# Substitutions in a minibinder against a DUF4178 protein

The target is a DUF4178 domain-containing protein from Verrucomicrobiota, and the sequence used may be a single domain of it. Its binding site consists mostly of loops and mixes aromatic side chains with charged ones.

Target sequence: MSFLLSENRGNDFHGYWKRYEDYLKAEGHRMPPGAMKLALSTEWYDFSVHACPHDAWLEECRIIESDPGGQAPRYCSLEVKLLGAYHDGAIHLRYLRLFGYSFQALKCERGMNDWLYDEFRLSDNGHLLHEIEWADGGRWLVEADDIEFDWRPFETETGSK

Starting binder, 63 residues: MRLERDEETKKLLEKVVEFLASEPGAPKLAKAAAAFFNGEDLTEEQSELIIKAFKRYDRYANR

All structures and binding outcomes here are computed predictions, not measurements.

In the starting model, the binder's helix 1 and following loop meet target F13, Y16, W17 and F47. Helix 2 touches target F47 and S48, while helix 3 runs past target H54, Y86 and D114. Each variant is made from the parent, the best design so far. Residues belong to the binder unless marked as the target's.

## 1. S22→F, Y60→Q

Problem: Is the S22→F, Y60→Q variant a stronger binder than the parent?

Solution: No, it is predicted to be about equivalent, so the parent stays. Loop residue S22 hydrogen-bonds to target Y16 and the target F13 backbone, whereas F22 rests against target H14. In helix 3, Q60 trades tyrosine's packing on target F13 for contact with target R9 and a hydrogen bond to target Y117. Gains and losses may cancel.

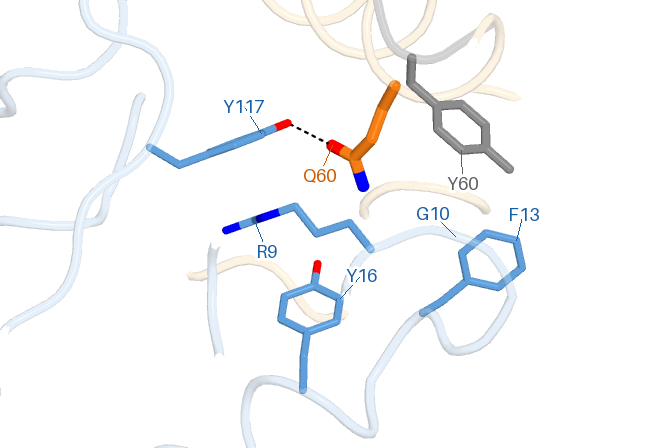
Y60→Q, old side chain gray and new one orange, with target R9, F13 and Y117 in blue. Dashes in these pictures mark polar contacts in a single prediction; the discussion ignores those that don't recur across predictions.

## 2. E18→R, P24→L, K52→A, R56→K

Problem: Are E18→R, P24→L, K52→A and R56→K likely to hurt the interaction?

Solution: Yes, they are predicted to hurt it badly. The variant cannot be placed reliably, so its contacts are unknown. In the parent, P24 lies against target W17, Y45 and D46, and K52 reaches target A85 and Y86. Losing proline's shape or lysine's reach could each matter.

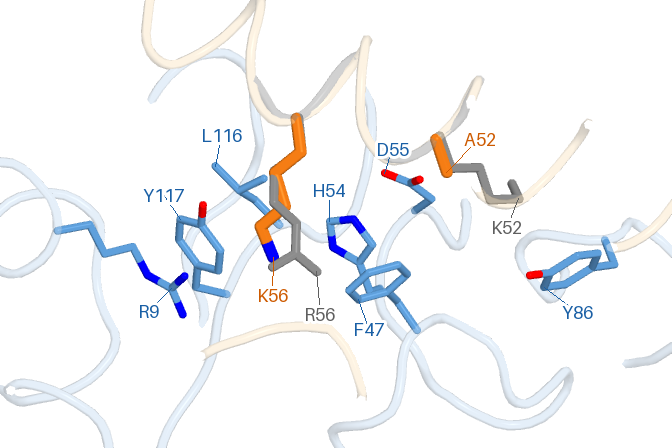
R56→K and K52→A, overlaid on the parent's pose, with target F47, H54 and Y86.

## 3. E18→A, F19→E, S22→T, E48→R

Problem: What would you expect from E18→A, F19→E, S22→T and E48→R?

Solution: Expect much weaker binding, with no dependable bound structure. The parent's E18, F19 and S22 all meet target F13, while E48 touches target Y86. Placing a charge where F19 offers an aromatic ring is a plausible cost, though no substitution is isolated.

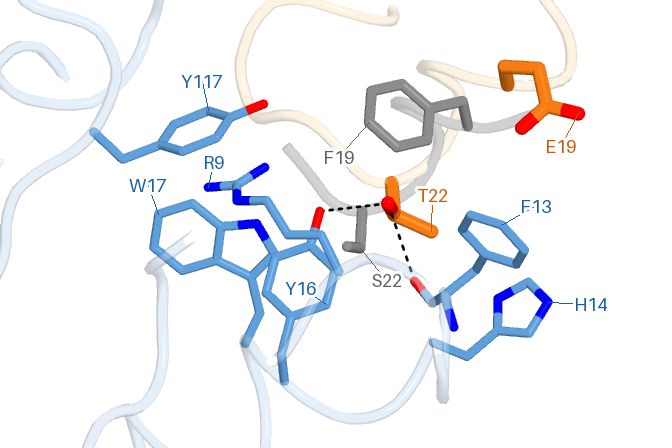
S22→T and F19→E with target F13, Y16 and W17.

## 4. K52→Y, R59→Y, Y60→Q

Problem: Suppose K52→Y, R59→Y and Y60→Q enter helix 3. What happens to binding?

Solution: It is predicted to weaken greatly, and the pose is uncertain. Y60→Q is tolerated in variant 1, so suspicion falls on the new tyrosines. They replace flexible, positive side chains lying against target Y86 and A135, in a region that also holds acidic target residues.

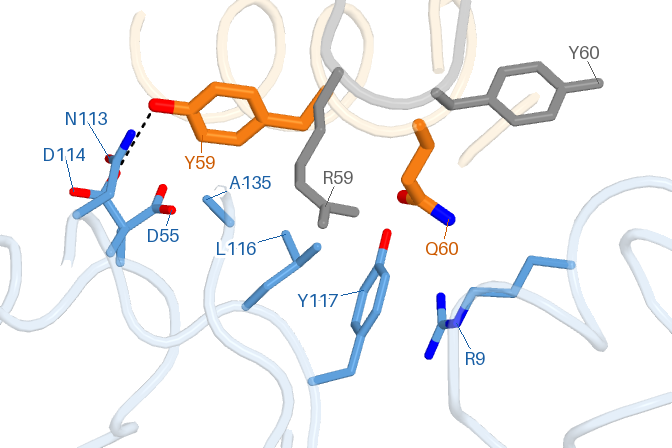
R59→Y and Y60→Q with target D114, Y117 and A135.

## 5. E23→D, G25→W

Problem: Is the E23→D, G25→W variant a stronger binder?

Solution: No, it is modelled as far weaker, without a clear placement. Loop residue E23 forms a salt bridge with target R9 and hydrogen bonds to target Y16 and W17. Aspartate keeps the charge but may fall short. Tryptophan could also crowd the spot where G25 grazes target D46 and F47.

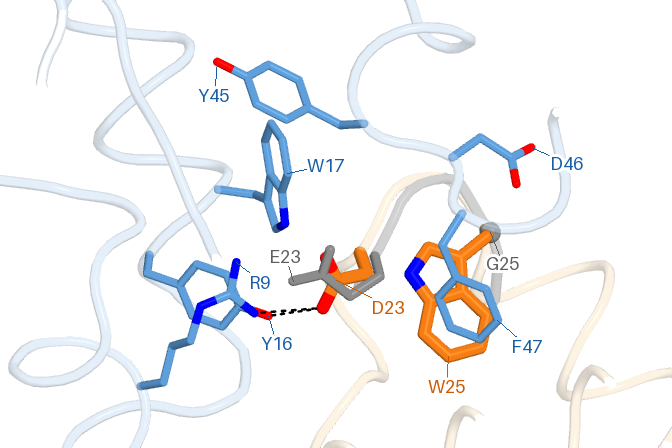
E23→D and G25→W with target R9, W17 and F47.

## 6. K52→D, R56→E

Problem: Does the K52→D, R56→E variant bind more strongly than the parent?

Solution: No, predicted binding is weaker. D52 loses lysine's hydrogen bond to the target A85 backbone and only brushes target Y86. E56 still meets target F47 and H54, but exchanges one like-charge neighbour, target R9, for another, target D55. Acids seem poorly suited to this stretch of helix 3.

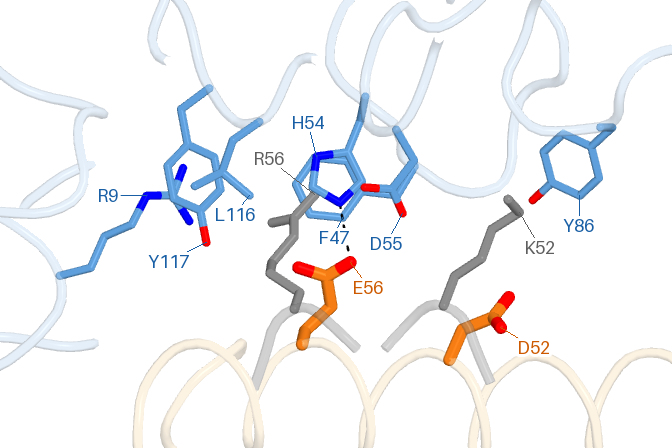
R56→E and K52→D with target H54, D55 and Y86.

## 7. E18→R, P24→G

Problem: Is the pair E18→R and P24→G likely to harm binding?

Solution: Yes, a large loss is predicted, and no trustworthy pose emerges. Glycine removes the proline ring that sits against target W17 and Y45, and probably loosens the loop. Reversing the charge of E18, beside target F13, may also contribute.

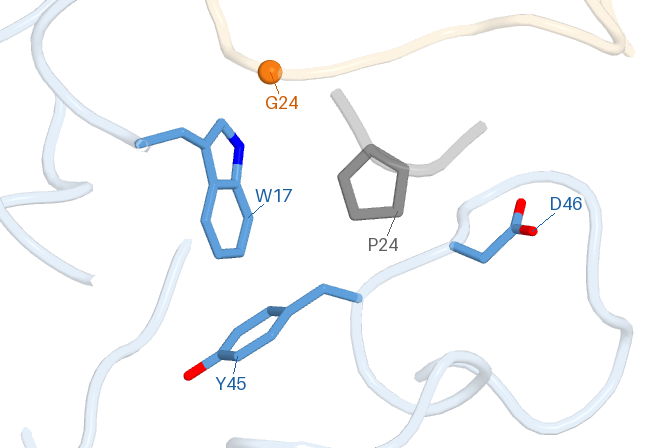
P24→G, overlaid on the parent's pose, with target W17, Y45 and D46.

## 8. S22→M, P24→W, K28→I, Y60→D

Problem: What would you expect if S22→M, P24→W, K28→I and Y60→D are applied?

Solution: Expect far weaker binding. The new contacts are unresolved, but S22's hydrogen-bonding hydroxyl is gone, as are K28 beside target S48 and Y60 beside target F13. Variants with leucine, glycine or tryptophan at 24 all fare badly, suggesting that proline's geometry matters more than its size.

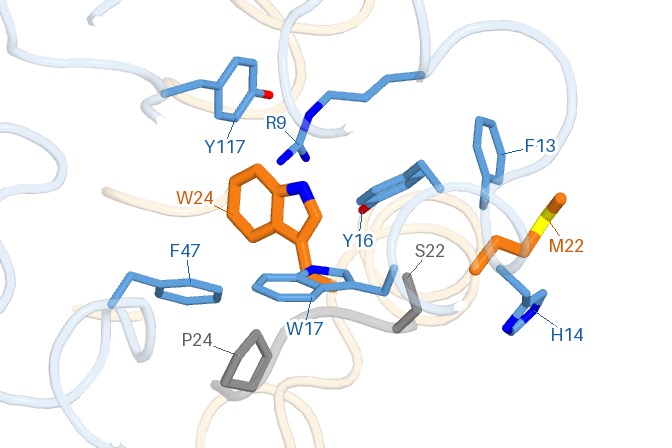
P24→W and S22→M, overlaid on the parent's pose, with target F13, W17 and F47.

## 9. E18→D, F19→Y, R59→A, Y60→F

Problem: Suppose E18→D, F19→Y, R59→A and Y60→F are introduced. How does binding respond?

Solution: It is predicted to fall sharply. Y19 keeps its contact with target F13, but D18 only skims that ring and F60 leaves it. A59 loses arginine's packing on target A135. K52 gains a salt bridge to target D55, apparently too little to compensate.

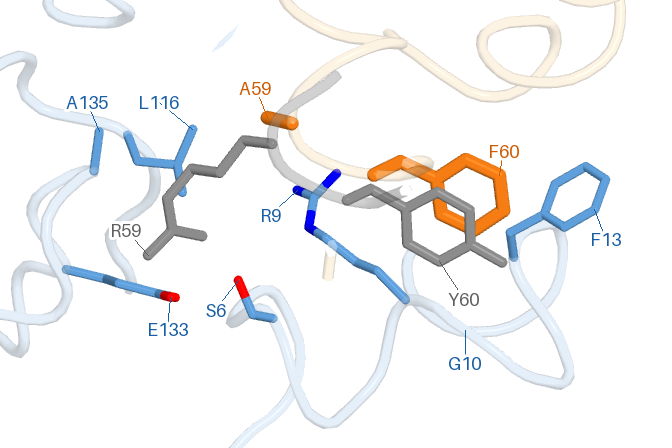
R59→A and Y60→F with target R9, F13 and A135.

## 10. F19→I, E23→V

Problem: Is the F19→I, E23→V variant a stronger binder?

Solution: No, it is computed to be much weaker, with no reliable pose. Valine cannot reproduce E23's polar bonds to target R9, Y16 and W17, and isoleucine lacks the ring that F19 sets against target F13. Either loss could be responsible.

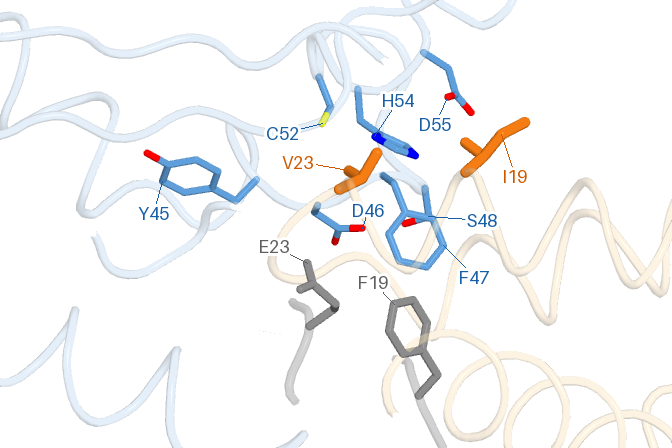
E23→V and F19→I, overlaid on the parent's pose, with target Y45, D46 and F47.

## 11. F19→K, E48→S, K55→R

Problem: Do F19→K, E48→S and K55→R make a stronger binder than the parent?

Solution: No, the prediction is far weaker binding and an uncertain placement. Arginine could preserve K55's salt bridge to target D114. The likelier costs are a charged lysine beside target F13 or a short serine beside target Y86.

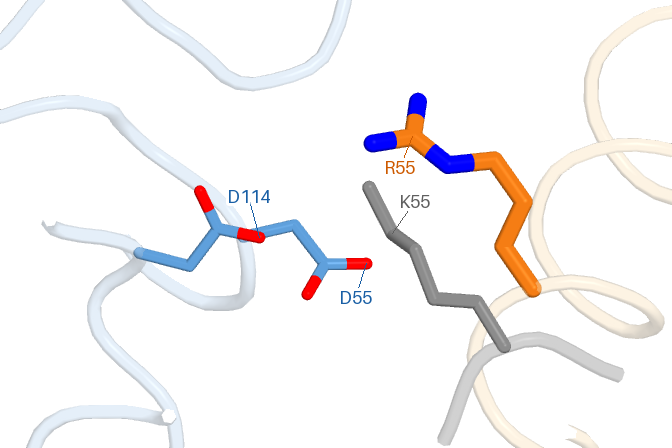
K55→R with target D55 and D114.

## 12. F19→V, R59→V

Problem: Are F19→V and R59→V likely to hurt the interaction?

Solution: Yes, severe weakening is predicted. No convincing complex forms in the model. Valine may be too short to reach target F13 from position 19 or target A135 from position 59, and its branching is also unfavorable in helices.

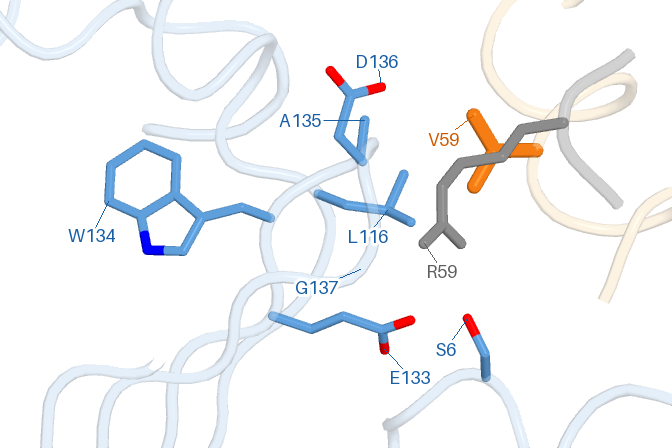
R59→V, overlaid on the parent's pose, with target L116, E133 and A135.

## 13. F19→Y, K55→R, R59→A

Problem: What would you expect from F19→Y, K55→R and R59→A?

Solution: Expect much weaker binding. Y19 still meets target F13, and R55 keeps the salt bridge to target D114. A59 leaves target A135 and scarcely reaches target L116, while Y60 loses target F13. These modest changes do not fully explain the drop, although variant 9 shares both F19→Y and R59→A and fares similarly.

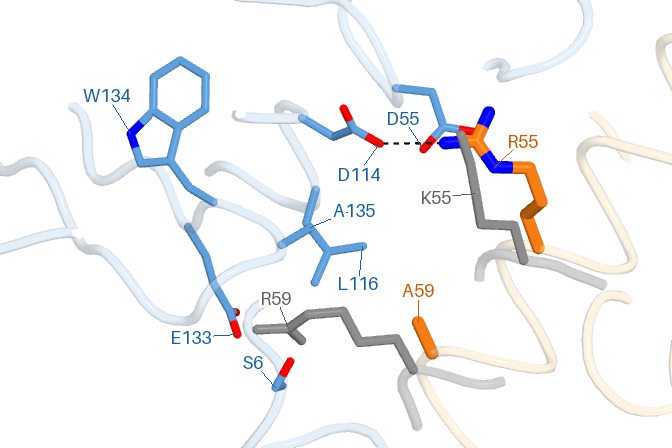
R59→A and K55→R with target D114, L116 and A135.

## 14. E48→K, R56→G

Problem: Suppose E48→K and R56→G are introduced. What happens to binding?

Solution: It is predicted to improve, and this variant becomes the parent. K48 lies against target Y86, as E48 does. G56 gives up arginine's contacts with target F47, H54 and Y117, but also removes a positive charge near target R9.

Meanwhile, K52 shifts from target Y86 toward target F47 and the target H54 backbone, and E45 gains a hydrogen bond to target H50. Relieved repulsion and extra room for K52 may explain the gain, but neither substitution is tested alone.

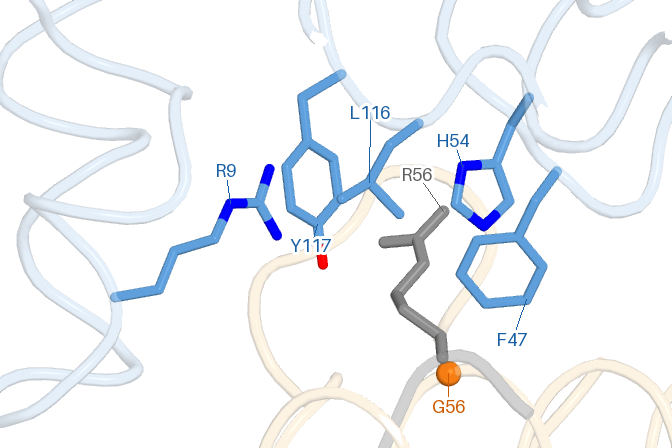
R56→G with target R9, F47, H54 and Y117.

## 15. S22→I, K52→R, K55→R

Problem: Is the S22→I, K52→R, K55→R variant a stronger binder?

Solution: Yes, it is predicted to be stronger, and all three substitutions carry forward. I22 replaces serine's hydrogen bond to the target F13 backbone with packing against target F13 and Y16, while E18 and F19 lose contact with target F13. R55 retains the salt bridge to target D114.

R52 keeps lysine's bonds to target D55 and the target H54 backbone, and adds hydrogen bonds to target Y86 and the target F47 backbone. Arginine's broad guanidinium group can serve several partners at once, which plausibly contributes.

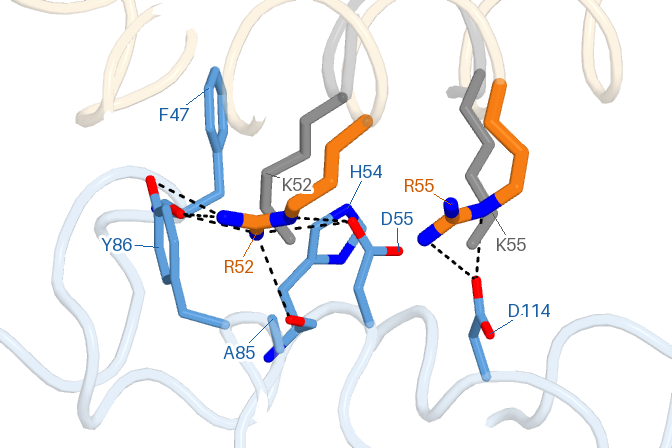
K52→R and K55→R with target F47, D55, Y86 and D114.

## 16. L20→Q, P24→A, R59→V

Problem: Is the L20→Q, P24→A, R59→V variant a stronger binder than the parent?

Solution: No, it is modelled as far weaker, and its pose is unreliable. Glutamine puts a polar group where L20 meets target F47, and alanine removes the loop's proline ring. Valine cannot form the salt bridge that this parent's R59 makes with target D114. Any of these could be costly.

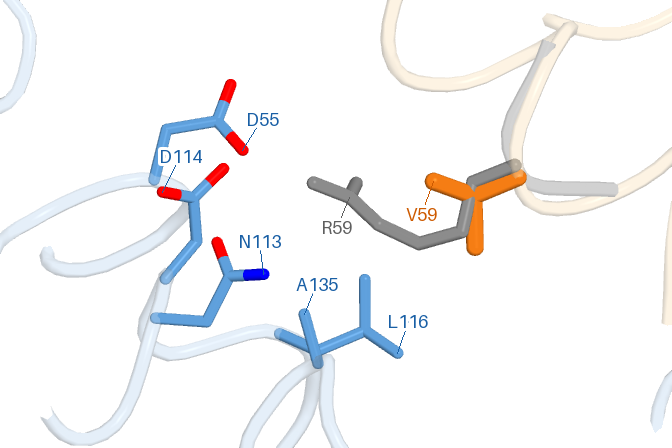
R59→V, overlaid on the parent's pose, with target N113, D114 and A135.

## 17. E23→I, A26→Y, E45→R, R59→E

Problem: Are E23→I, A26→Y, E45→R and R59→E likely to harm binding?

Solution: Yes, predicted binding drops steeply, leaving no credible pose. I23 cannot pair with target R9, and E59 may repel target D114. R45 could disturb the hydrogen bond to target H50, while Y26 adds bulk beside target F47. Their effects cannot be separated.

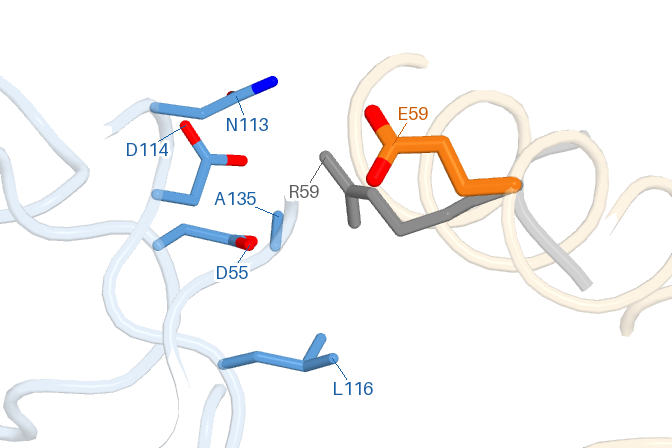
R59→E, overlaid on the parent's pose, with target D55, D114 and A135.

## 18. R2→K, E14→K, A26→G, P27→E

Problem: What would you expect from R2→K, E14→K, A26→G and P27→E?

Solution: Expect stronger binding; this variant becomes the parent. Positions 2, 14 and 27 make no lasting target contact before or after, and position 26 only grazes target F47, so direct contacts do not explain the gain. P24, however, acquires a backbone-to-backbone hydrogen bond with target F47. Changing the start of helix 2 may let the adjoining loop settle differently.

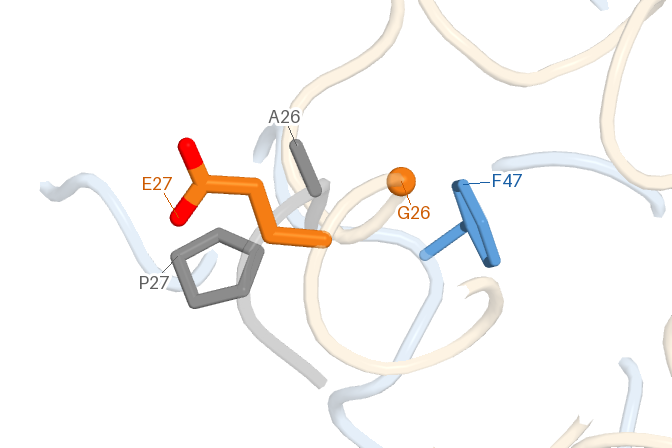
A26→G and P27→E with target F47.

## What this target wants from a binder

Variant 18 is the best design overall, predicted to bind far better than the start. It carries R2→K, E14→K, S22→I, A26→G, P27→E, E48→K, K52→R, K55→R and R56→G.

Final sequence: MKLERDEETKKLLKKVVEFLAIEPGGEKLAKAAAAFFNGEDLTEEQSKLIIRAFRGYDRYANR

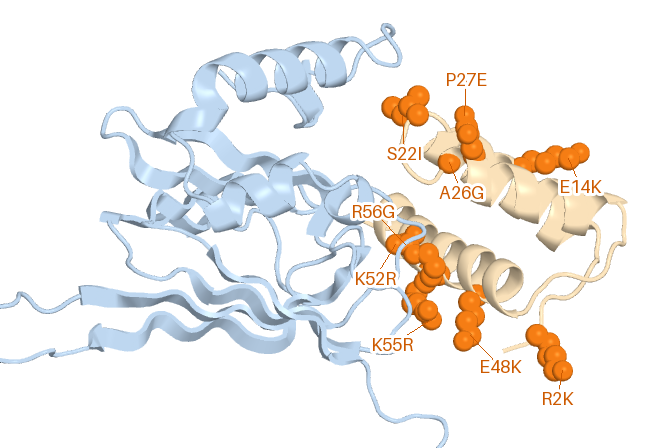
The final complex, target pale blue and binder pale orange, with side chains that differ from the start as orange spheres.

The predictions favor nonpolar cover for the target's aromatic rings: L20, L29 and L49 around target F47, I22 on target F13, and P24 against target W17 and Y45. They also favor glutamate at 23, paired with target R9, and small residues at 25 and 26.

On helix 3, they favor long, positive side chains at selected positions. R52 pairs with target D55, R59 pairs with target D114, and K48 rests on target Y86. In the final model, R55 hydrogen-bonds to target H87 and the target A85 backbone. E45 supplies a partner for target H50, while position 56 can be small and uncharged.

The predictions argue against acids at 52 and 56 together, and against replacing E23, P24 or R59. Keeping F19 is also prudent, since every variant that changes it fares badly, although it is absent from the final interface. Because substitutions always come in groups, each single-position preference remains an inference.